# Minibinder design against a Flavobacterium TonB

A tyrosine near the target's N-terminus, the second of a consecutive pair, offers a binder both an aromatic ring and a loop backbone available for hydrogen bonding. It belongs to the energy transducer TonB from an unclassified Flavobacterium, and the sequence here may be a single domain. The binder is a helical, 85-residue minibinder.

Target: MYYNERADIKSEFPGGAEALERFIKENYKNPKTEITGRIHIGFVIEKDRTLSDIKVLGDMDHRAEAIQVLKISPKWTPAKIKNNPVRVVYTLPIAIN

Starting binder: SEEEIEEEIEEAIEELEEFSSEEAKEMIEFAKKLVDADEEELIMILFYFYYVLEELKKEPNPNPKLIRIAKFLIKKALKRLEEAQ

The two are predicted to dock like this:
């Protein structure tokens, strides 16, 4: 298993970083609207391009919502090393306003 | 002390160098970054080793030395992250 930036061909959300930002904004429902800060989400992008093993560092009250948003994610583009699909770790900060 | 933490990380790197696997080589790269990482890098390193630790434990014949090193590096990353905040 590799960190995504190590891959020869990196995994990406469909449409790239801007599309990922829109996806998060549209689907993340902040359960406590007065809370601000940042959480960090880590997950595995599997060889079949699905997301698994979601972990959250930061405010525990937002963990369930962060996990739910990533479970409805479209498939990401596959990461490859030497033209072979590989599993990669990806990390994502989310600003909570 | 920071000097003590740096020495301990270098010792872990030397232990990892005894292995020839791609995973050990990548662990060395992240351990080296841990020495002078900023807060964002520390979070990245922490996630990396959490996932590596899970993979090591799930192997049919887990390597206890690699597991110990991964746990040690998580602890150092957490300590440095606390100091950065």
């Amino acid at each position: 298993m590799y960190y995504n930036e190590r891959a020869d061909i990196k995994s990406e959300f469909p449409g790239g970083a801007e599309a990922l930002e829109r996806f998060i904004k549209e689907n993340y429902k902040n359960p406590k609207t007065e809370i601000t800060g940042r959480i960090h989400i880590g997950f595995v992008i599997e060889k079949d391009r699905t997301l698994s093993d979601i972990k959250v560092l930061g405010d525990m009250d937002h963990r369930a919502e962060a996990i739910q948003v990533l479970k409805i994610s479209p498939k990401w583009t596959p990461a490859k090393i030497k033209n072979n699909p590989v599993r990669v770790v990806y990390t994502l900060p989310i600003a909570i306003n | 002390s920071e000097e003590e933490i740096e020495e301990e990380i270098e010792e872990a790197i030397e232990e990892l160098e005894e292995f020839s696997s791609e995973e050990a080589k990548e662990m060395i790269e992240f351990a080296k970054k841990l020495v002078d990482a900023d807060e964002e890098e520390l979070i990245m390193i922490l996630f990396y080793f959490y996932y590596v630790l899970e993979e090591l434990k799930k192997e049919p014949n887990p390597n206890p030395k690699l597991i110990r090193i991964a746990k040690f590096l998580i602890k150092k990353a957490l300590k440095r992250l606390e100091e950065a905040q």

All structures here are predicted, and every binding outcome is computed from them rather than measured.

At the start, binder Glu26, Phe30 and Met44 meet that tyrosine, target Tyr3. On the binder's third helix, Phe47 and Tyr51 lie across the target's strands around Gly42, while Glu40, Glu54 and Glu55 form salt bridges with target Arg38, Lys55 and Arg87, respectively. Every substitution is in the binder, and each mutant is compared with the parent sequence, meaning the best design up to that point.

## Mutant 1

Carrying glutamate 22 to tryptophan, glutamate 26 to phenylalanine, glutamate 40 to aspartate and methionine 44 to isoleucine, the binder is predicted to bind less well than the parent sequence. No reliable pose emerges. Losing Glu26's hydrogen bond to the backbone of target Tyr3 could contribute, but the substitutions cannot be separated.

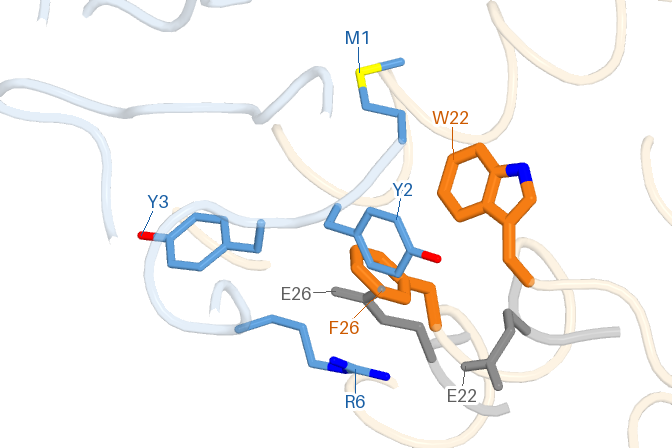
Binder Phe26 and Trp22, overlaid on the earlier pose near target Tyr2, Tyr3 and Arg6, with old side chains gray, new ones orange and target residues blue. These views use one predicted model apiece and draw its polar contacts as dashes; a bond that most other predictions lack is treated as absent in the text.

## Mutant 2

The phenylalanine 30 to valine mutant is likely to bind far more avidly than the parent sequence. Valine, on the second helix, still packs against target Tyr3. Binder Lys33 now reaches Tyr3 too, and both it and Glu29 meet target Arg6, while binder Leu46 loosens from target Leu57. The smaller side chain probably lets the helix settle closer to the target's N-terminal segment. This mutant becomes the parent sequence.

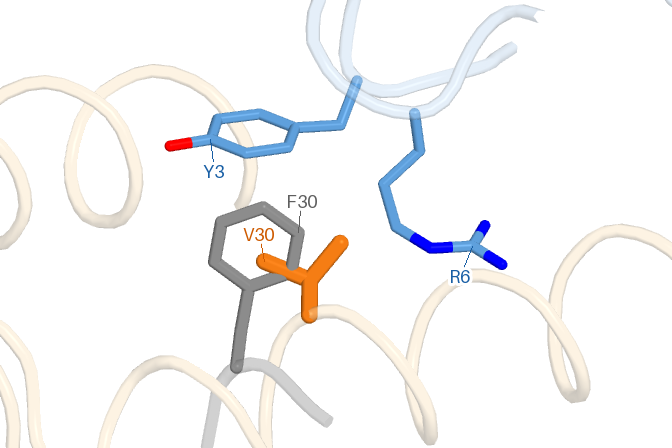
Phenylalanine 30 to valine, beside target Tyr3 and Arg6.

## Mutant 3

Computationally, the binder carrying glutamate 29 to glutamine, valine 30 to leucine, lysine 33 to tryptophan and tyrosine 51 to serine compares very unfavorably with the parent sequence. Its placement is uncertain. Serine cannot cover the patch around target Gly42 as Tyr51 does, and the larger residues at binder positions 30 and 33 may crowd target Tyr3.

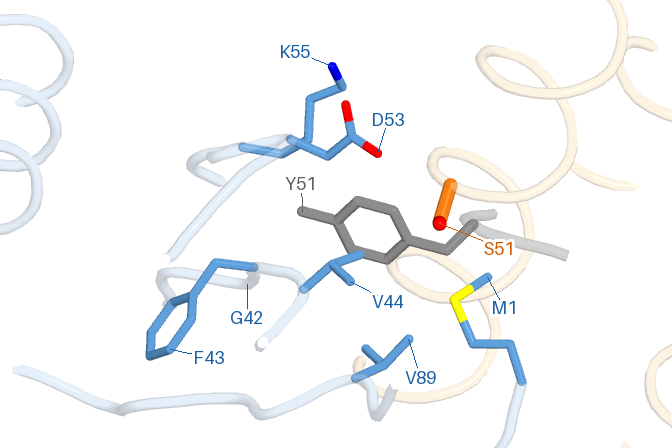
Tyrosine 51 to serine, with target Gly42, Phe43, Val44 and Asp53.

## Mutant 4

With glutamate 22 to valine, glutamate 26 to arginine, lysine 33 to isoleucine and phenylalanine 47 to proline, the modelled binder appears much weaker than the parent sequence. It finds no dependable pose. Proline removes a central ring and may distort the third helix. Arginine also puts a positive charge where the parent's Glu26 forms a salt bridge with target Arg6.

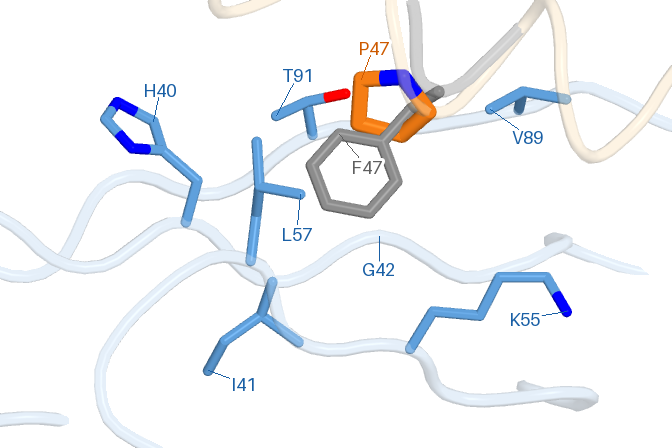
Phenylalanine 47 to proline, overlaid on the earlier pose near target His40, Gly42, Leu57 and Thr91.

## Mutant 5

Carrying isoleucine 45 to glutamine, the binder has lower predicted affinity than the parent sequence. Isoleucine packs against target Tyr3 from the third helix, whereas glutamine only grazes it, and binder Lys33 loses the ring as well. A hydrophobic side chain here seems to help hold the tyrosine between the helices.

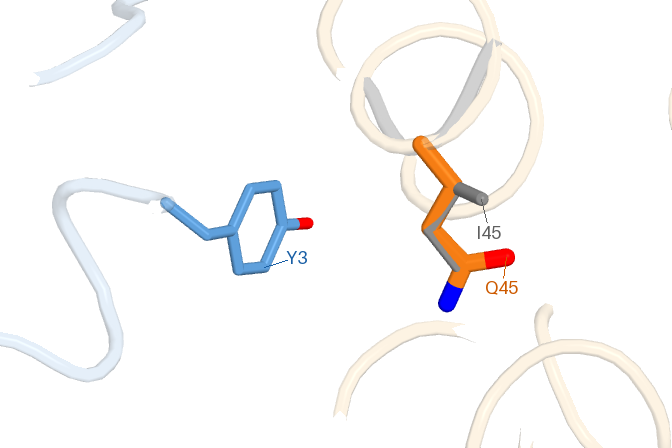
Isoleucine 45 to glutamine, next to target Tyr3.

## Mutant 6

The methionine 44 to glutamine mutant is likely to bind about as well as the parent sequence, which is retained. Glutamine keeps methionine's packing against target Tyr3 and Thr91 and adds a hydrogen bond to Tyr3. That bond may only repay the cost of taking an amide out of water.

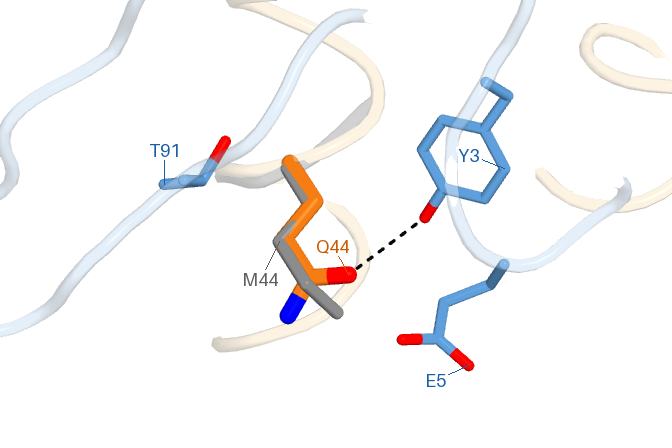
Methionine 44 to glutamine, with target Tyr3, Glu5 and Thr91.

## Mutant 7

Glutamate 26 to leucine, glutamate 41 to tyrosine, methionine 44 to isoleucine and tyrosine 48 to phenylalanine together give much poorer computed binding than the parent sequence. Leu26 still touches target Tyr2 but can neither hydrogen-bond to the Tyr3 backbone nor pair with Arg6. Binder positions 44 and 45 also lose Tyr3, although Phe48 stays against both tyrosines. The grip on the N-terminal segment appears to weaken broadly.

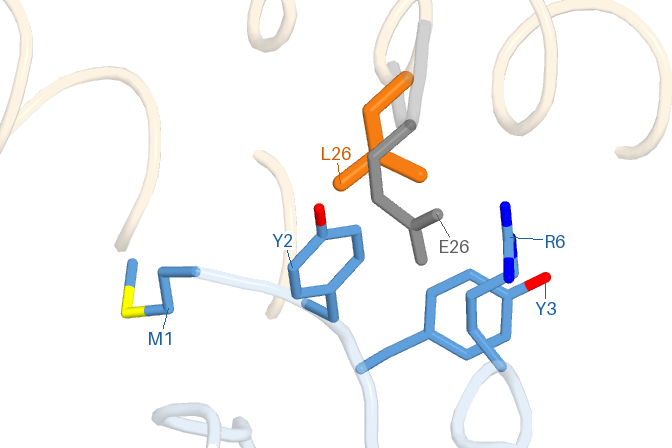
Glutamate 26 to leucine, near target Tyr2, Tyr3 and Arg6.

## Mutant 8

Modelled with aspartate 36 to threonine, isoleucine 45 to methionine, tyrosine 51 to phenylalanine and lysine 76 to glutamine, the binder seems far weaker than the parent sequence. Phe51 preserves the packing but lacks the hydroxyl that bonds to the backbone of target Gly42, Phe43 and Asp53. Met45 comes away from target Tyr3, and binder Glu26 loses its hydrogen bond there. Binder positions 36 and 76 make no lasting contact, so the losses at the other sites are the likelier causes.

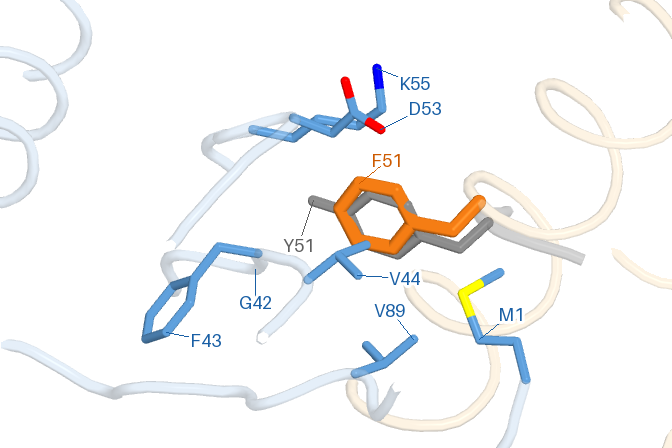
Tyrosine 51 to phenylalanine, against target Gly42, Phe43 and Asp53.

## Mutant 9

Carrying glutamate 22 to threonine, leucine 46 to methionine, phenylalanine 47 to histidine and tyrosine 51 to phenylalanine, the binder is predicted to be severely impaired relative to the parent sequence. His47 gains a hydrogen bond to target Thr91 but gives up packing on Ile41 and Lys55. Tyr51's hydrogen bonds and the salt bridge from binder Glu54 to target Lys55 also disappear. A smaller, polar ring at position 47 may cover the strands less well.

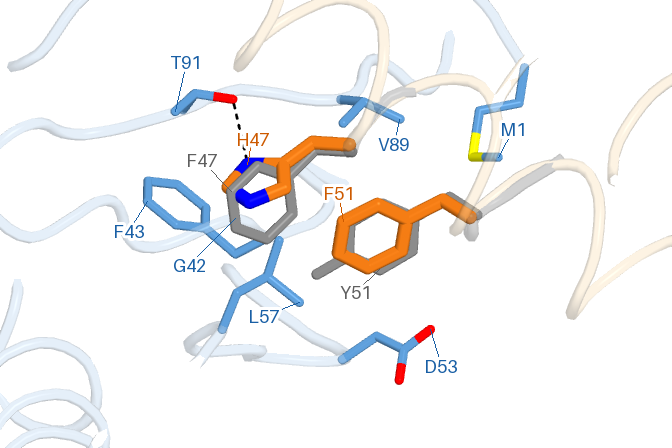
Binder substitutions to Phe51 and His47, with target Gly42, Asp53, Leu57 and Thr91.

## Mutant 10

The mutant with glutamate 22 to methionine, phenylalanine 47 to aspartate, tyrosine 48 to phenylalanine and valine 52 to leucine is expected to bind far less avidly than the parent sequence. It docks differently: Met22 moves to target Gly37 and Arg38, and Phe48 leaves the target's tyrosines for His40. Asp47 bonds to target Thr91, but a small charged group is probably a poor replacement for the ring's broad nonpolar surface.

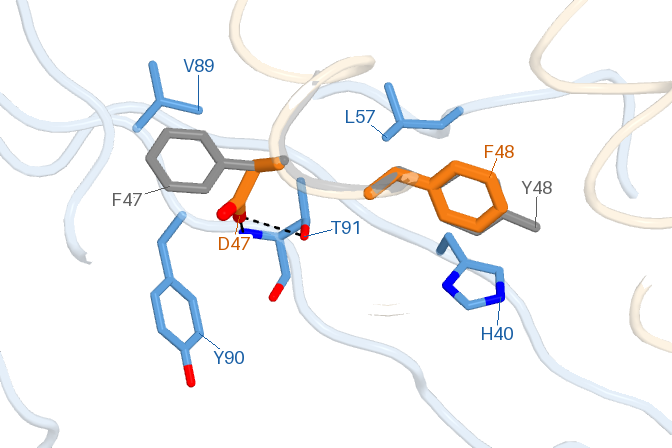
Binder substitutions to Asp47 and Phe48, with the old binder overlaid on the new pose near target His40, Val89 and Thr91.

## Mutant 11

In the calculations, glutamate 22 to aspartate, glutamate 40 to aspartate, tyrosine 48 to asparagine and glutamate 54 to isoleucine leave binding far below that of the parent sequence. Asn48 gives up the ring's packing on target Tyr2 and Tyr3, and binder Val30 and Lys33 also slip off Tyr3. Ile54 cannot pair with target Lys55. Asp40 trades a hydrogen bond to target His40 for a salt bridge to Arg38, apparently too little to compensate.

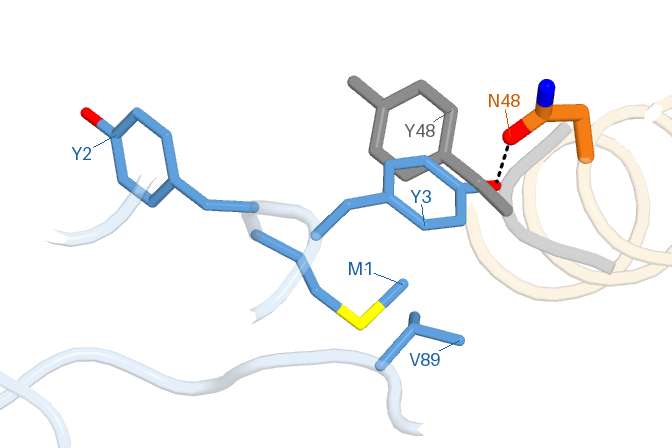
Tyrosine 48 to asparagine, beside target Tyr2, Tyr3 and Val89.

## Mutant 12

The leucine 46 to glutamine mutant, modelled on the target, seems a weaker binder than the parent sequence. Glutamine packs against target Leu57, which leucine only brushes, so lost contact does not explain the result. A polar amide may be ill suited to that hydrophobic neighbor.

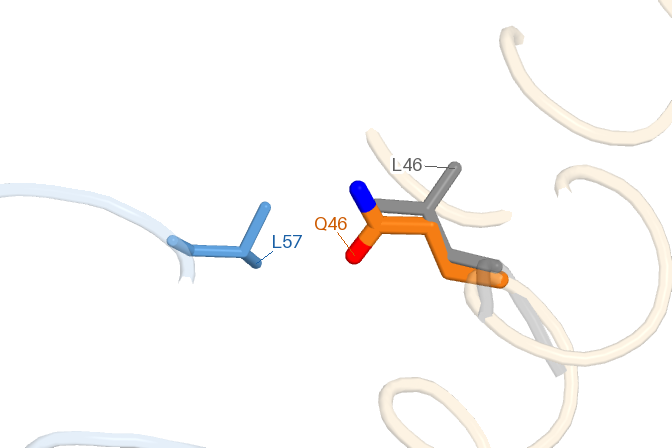
Leucine 46 to glutamine, facing target Leu57.

## Mutant 13

Carrying glutamate 54 to histidine, the binder is predicted to lose affinity relative to the parent sequence. Histidine replaces a like-charge approach to target Asp53 with a hydrogen bond, but forfeits the salt bridge to Lys55. Binder Ile45 also loses target Tyr3. The salt bridge may be worth more than relief from the repulsion.

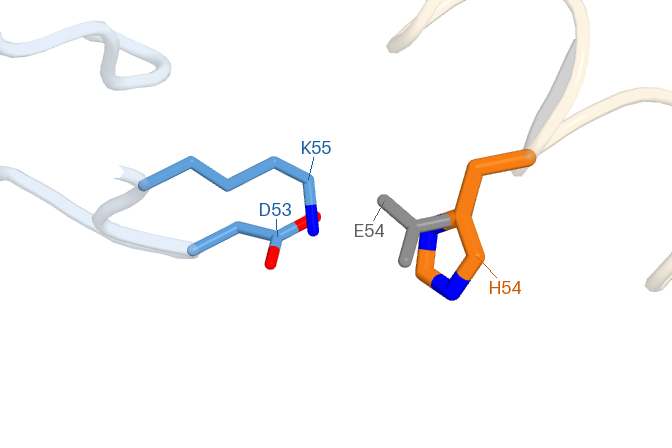
Glutamate 54 to histidine, with target Asp53 and Lys55.

## Mutant 14

The mutant with glutamate 26 to glutamine, glutamate 29 to alanine, glutamate 41 to isoleucine and tyrosine 51 to tryptophan is likely to bind much less avidly than the parent sequence. No pose is predicted with confidence. The acidic groups beside target Arg6 are gone, and tryptophan may be too bulky for the site that Tyr51 fills.

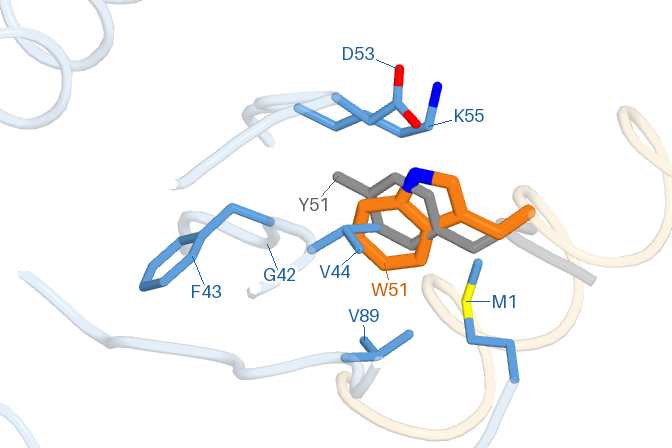
Tyrosine 51 to tryptophan, with target Gly42, Phe43, Val44 and Val89.

## Mutant 15

Computationally, the binder carrying methionine 44 to serine, tyrosine 51 to phenylalanine, isoleucine 74 to valine and alanine 84 to leucine performs comparably to the parent sequence, which stays in place. Phe51 again keeps its packing without the hydrogen bonds. Ser44 bonds to target Thr91, binder Glu23 bonds to the backbone of target Met1, and binder Tyr48 reaches target Val89. The fourth-helix substitutions sit off the interface. Tyr51's hydroxyl thus seems dispensable here, perhaps because the new contacts offset its loss.

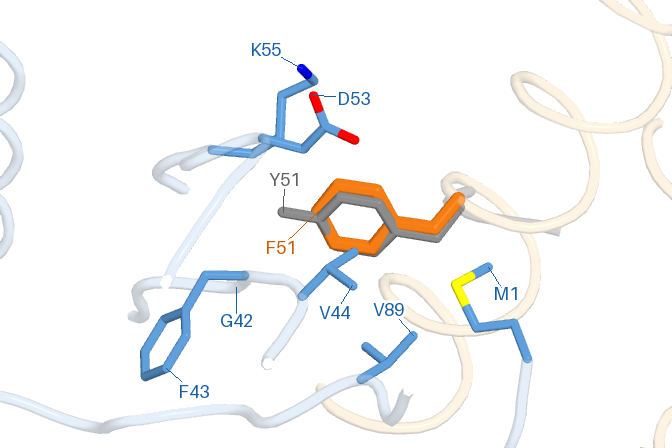
Tyrosine 51 to phenylalanine, among target Met1, Gly42, Phe43, Asp53 and Val89.

## Mutant 16

With lysine 33 to valine, glutamate 40 to arginine, glutamate 41 to glutamine and methionine 44 to glycine, the modelled binder seems no different in strength from the parent sequence, and is not carried forward. Val33 loses target Tyr3 and Arg6, Gly44 scarcely contacts the target, and binder Ile45 leaves Tyr3. Arg40 swaps the hydrogen bond to target His40 for a salt bridge to Glu5, which may balance those losses.

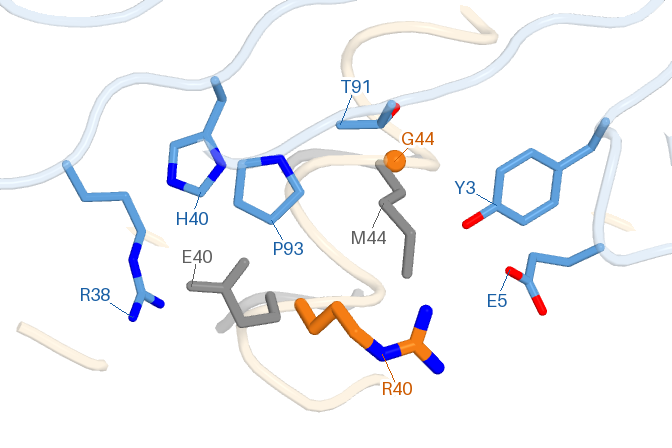
Binder substitutions to Gly44 and Arg40, near target Tyr3, Glu5, His40 and Thr91.

## Mutant 17

Carrying glutamate 18 to lysine, glutamate 23 to aspartate, methionine 44 to glycine and arginine 80 to lysine, the binder has better predicted binding than the parent sequence. Gly44 gives up most of the packing on target Tyr3 and Thr91, Asp23 just brushes target Met1, and the new lysines make no lasting contact. These contacts do not explain the gain, and no single substitution can be credited. All four pass into the parent sequence.

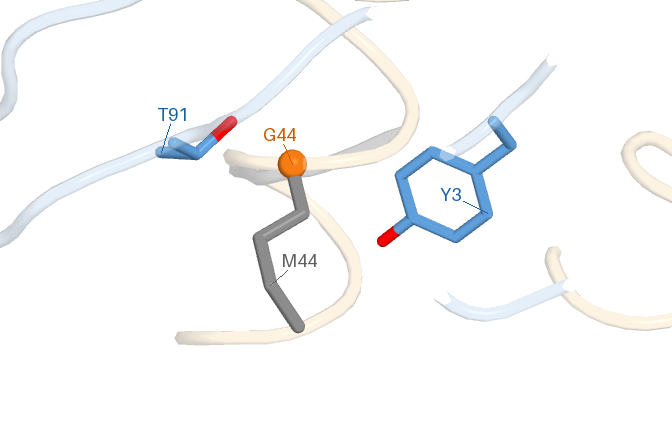
Methionine 44 to glycine, beside target Tyr3 and Thr91.

## Mutant 18

The glutamate 26 to phenylalanine mutant is likely to bind far less avidly than the parent sequence. The ring packs against target Tyr2, but the hydrogen bond to the Tyr3 backbone and the salt bridge to Arg6 are lost. Binder Lys33, Glu40 and Ile45 lose contacts too. Because this substitution stands alone, it suggests that the carboxylate anchors the surrounding interface.

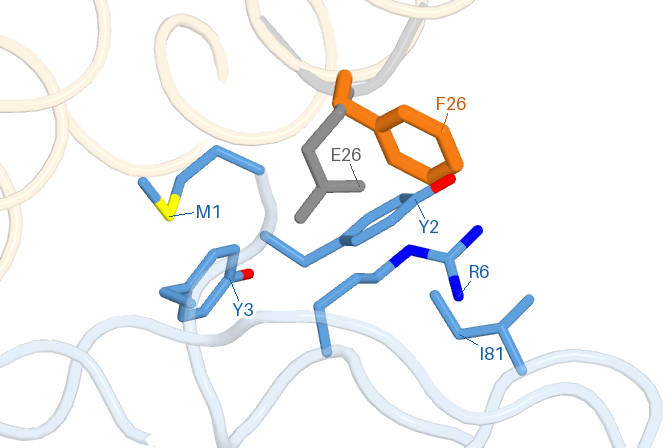
Glutamate 26 to phenylalanine, near target Tyr2, Tyr3 and Arg6.

## Mutant 19

Glutamate 26 to threonine, glutamate 41 to alanine, phenylalanine 47 to serine and tyrosine 51 to phenylalanine make computed binding much less favorable than in the parent sequence. Thr26 retains only target Tyr2, Ser47 retains only target Thr91, and Phe51 loses target Met1 along with the backbone hydrogen bonds. Both the N-terminal segment and the strands appear poorly held.

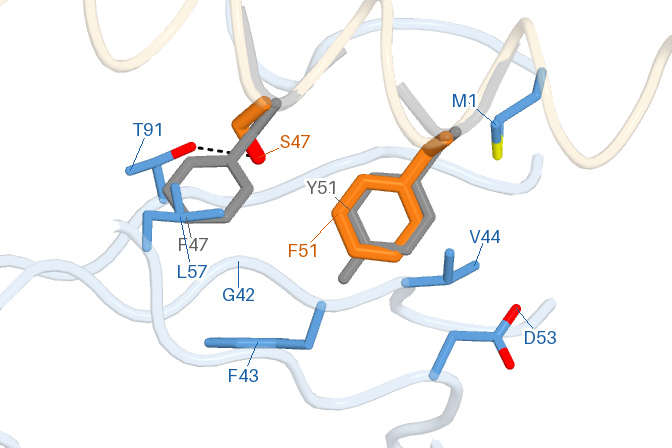
Binder substitutions to Phe51 and Ser47, with target Gly42, Asp53, Leu57 and Thr91.

## What the target favors

The best design is mutant 17, which combines phenylalanine 30 to valine with the substitutions to Lys18, Asp23, Gly44 and Lys80. It is predicted to bind far better than the starting binder, with a confidently modelled interface.

Final binder: SEEEIEEEIEEAIEELEKFSSEDAKEMIEVAKKLVDADEEELIGILFYFYYVLEELKKEPNPNPKLIRIAKFLIKKALKKLEEAQ

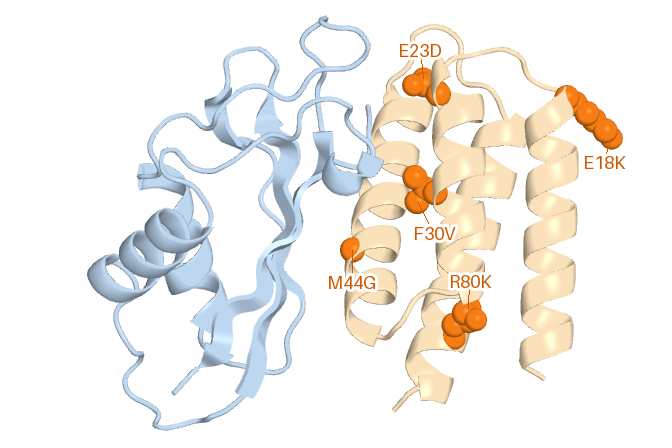
The final complex, with the target pale blue, the binder pale orange and side chains that differ from the start as orange spheres.

At the target's N-terminal segment, the predictions favor glutamate at binder position 26, bonding to the Tyr3 backbone and pairing with Arg6. They favor surrounding the Tyr3 ring with a compact valine at binder position 30, a hydrophobic isoleucine at 45 and an aromatic residue at 48, though the last is tested only in combination. Binder position 44 accepts glutamine alone, and serine or glycine alongside other substitutions.

Over the target's strands, the predictions favor phenylalanine at binder position 47 and tyrosine at 51, with phenylalanine tolerated at 51 in one combination. Glycine has no side chain, so target Gly42 plausibly leaves room for these rings to lie close. Neither position is tested alone, but every mutant that replaces Phe47 fares much worse. Leucine at binder position 46 is preferred to glutamine beside target Leu57, and glutamate at 54 to histidine beside target Lys55.

The predictions argue against removing the carboxylate at binder position 26, restoring a bulky ring at 30, putting polar residues at 45 or 46, and trading the broad aromatic packing at 47 for a local hydrogen bond.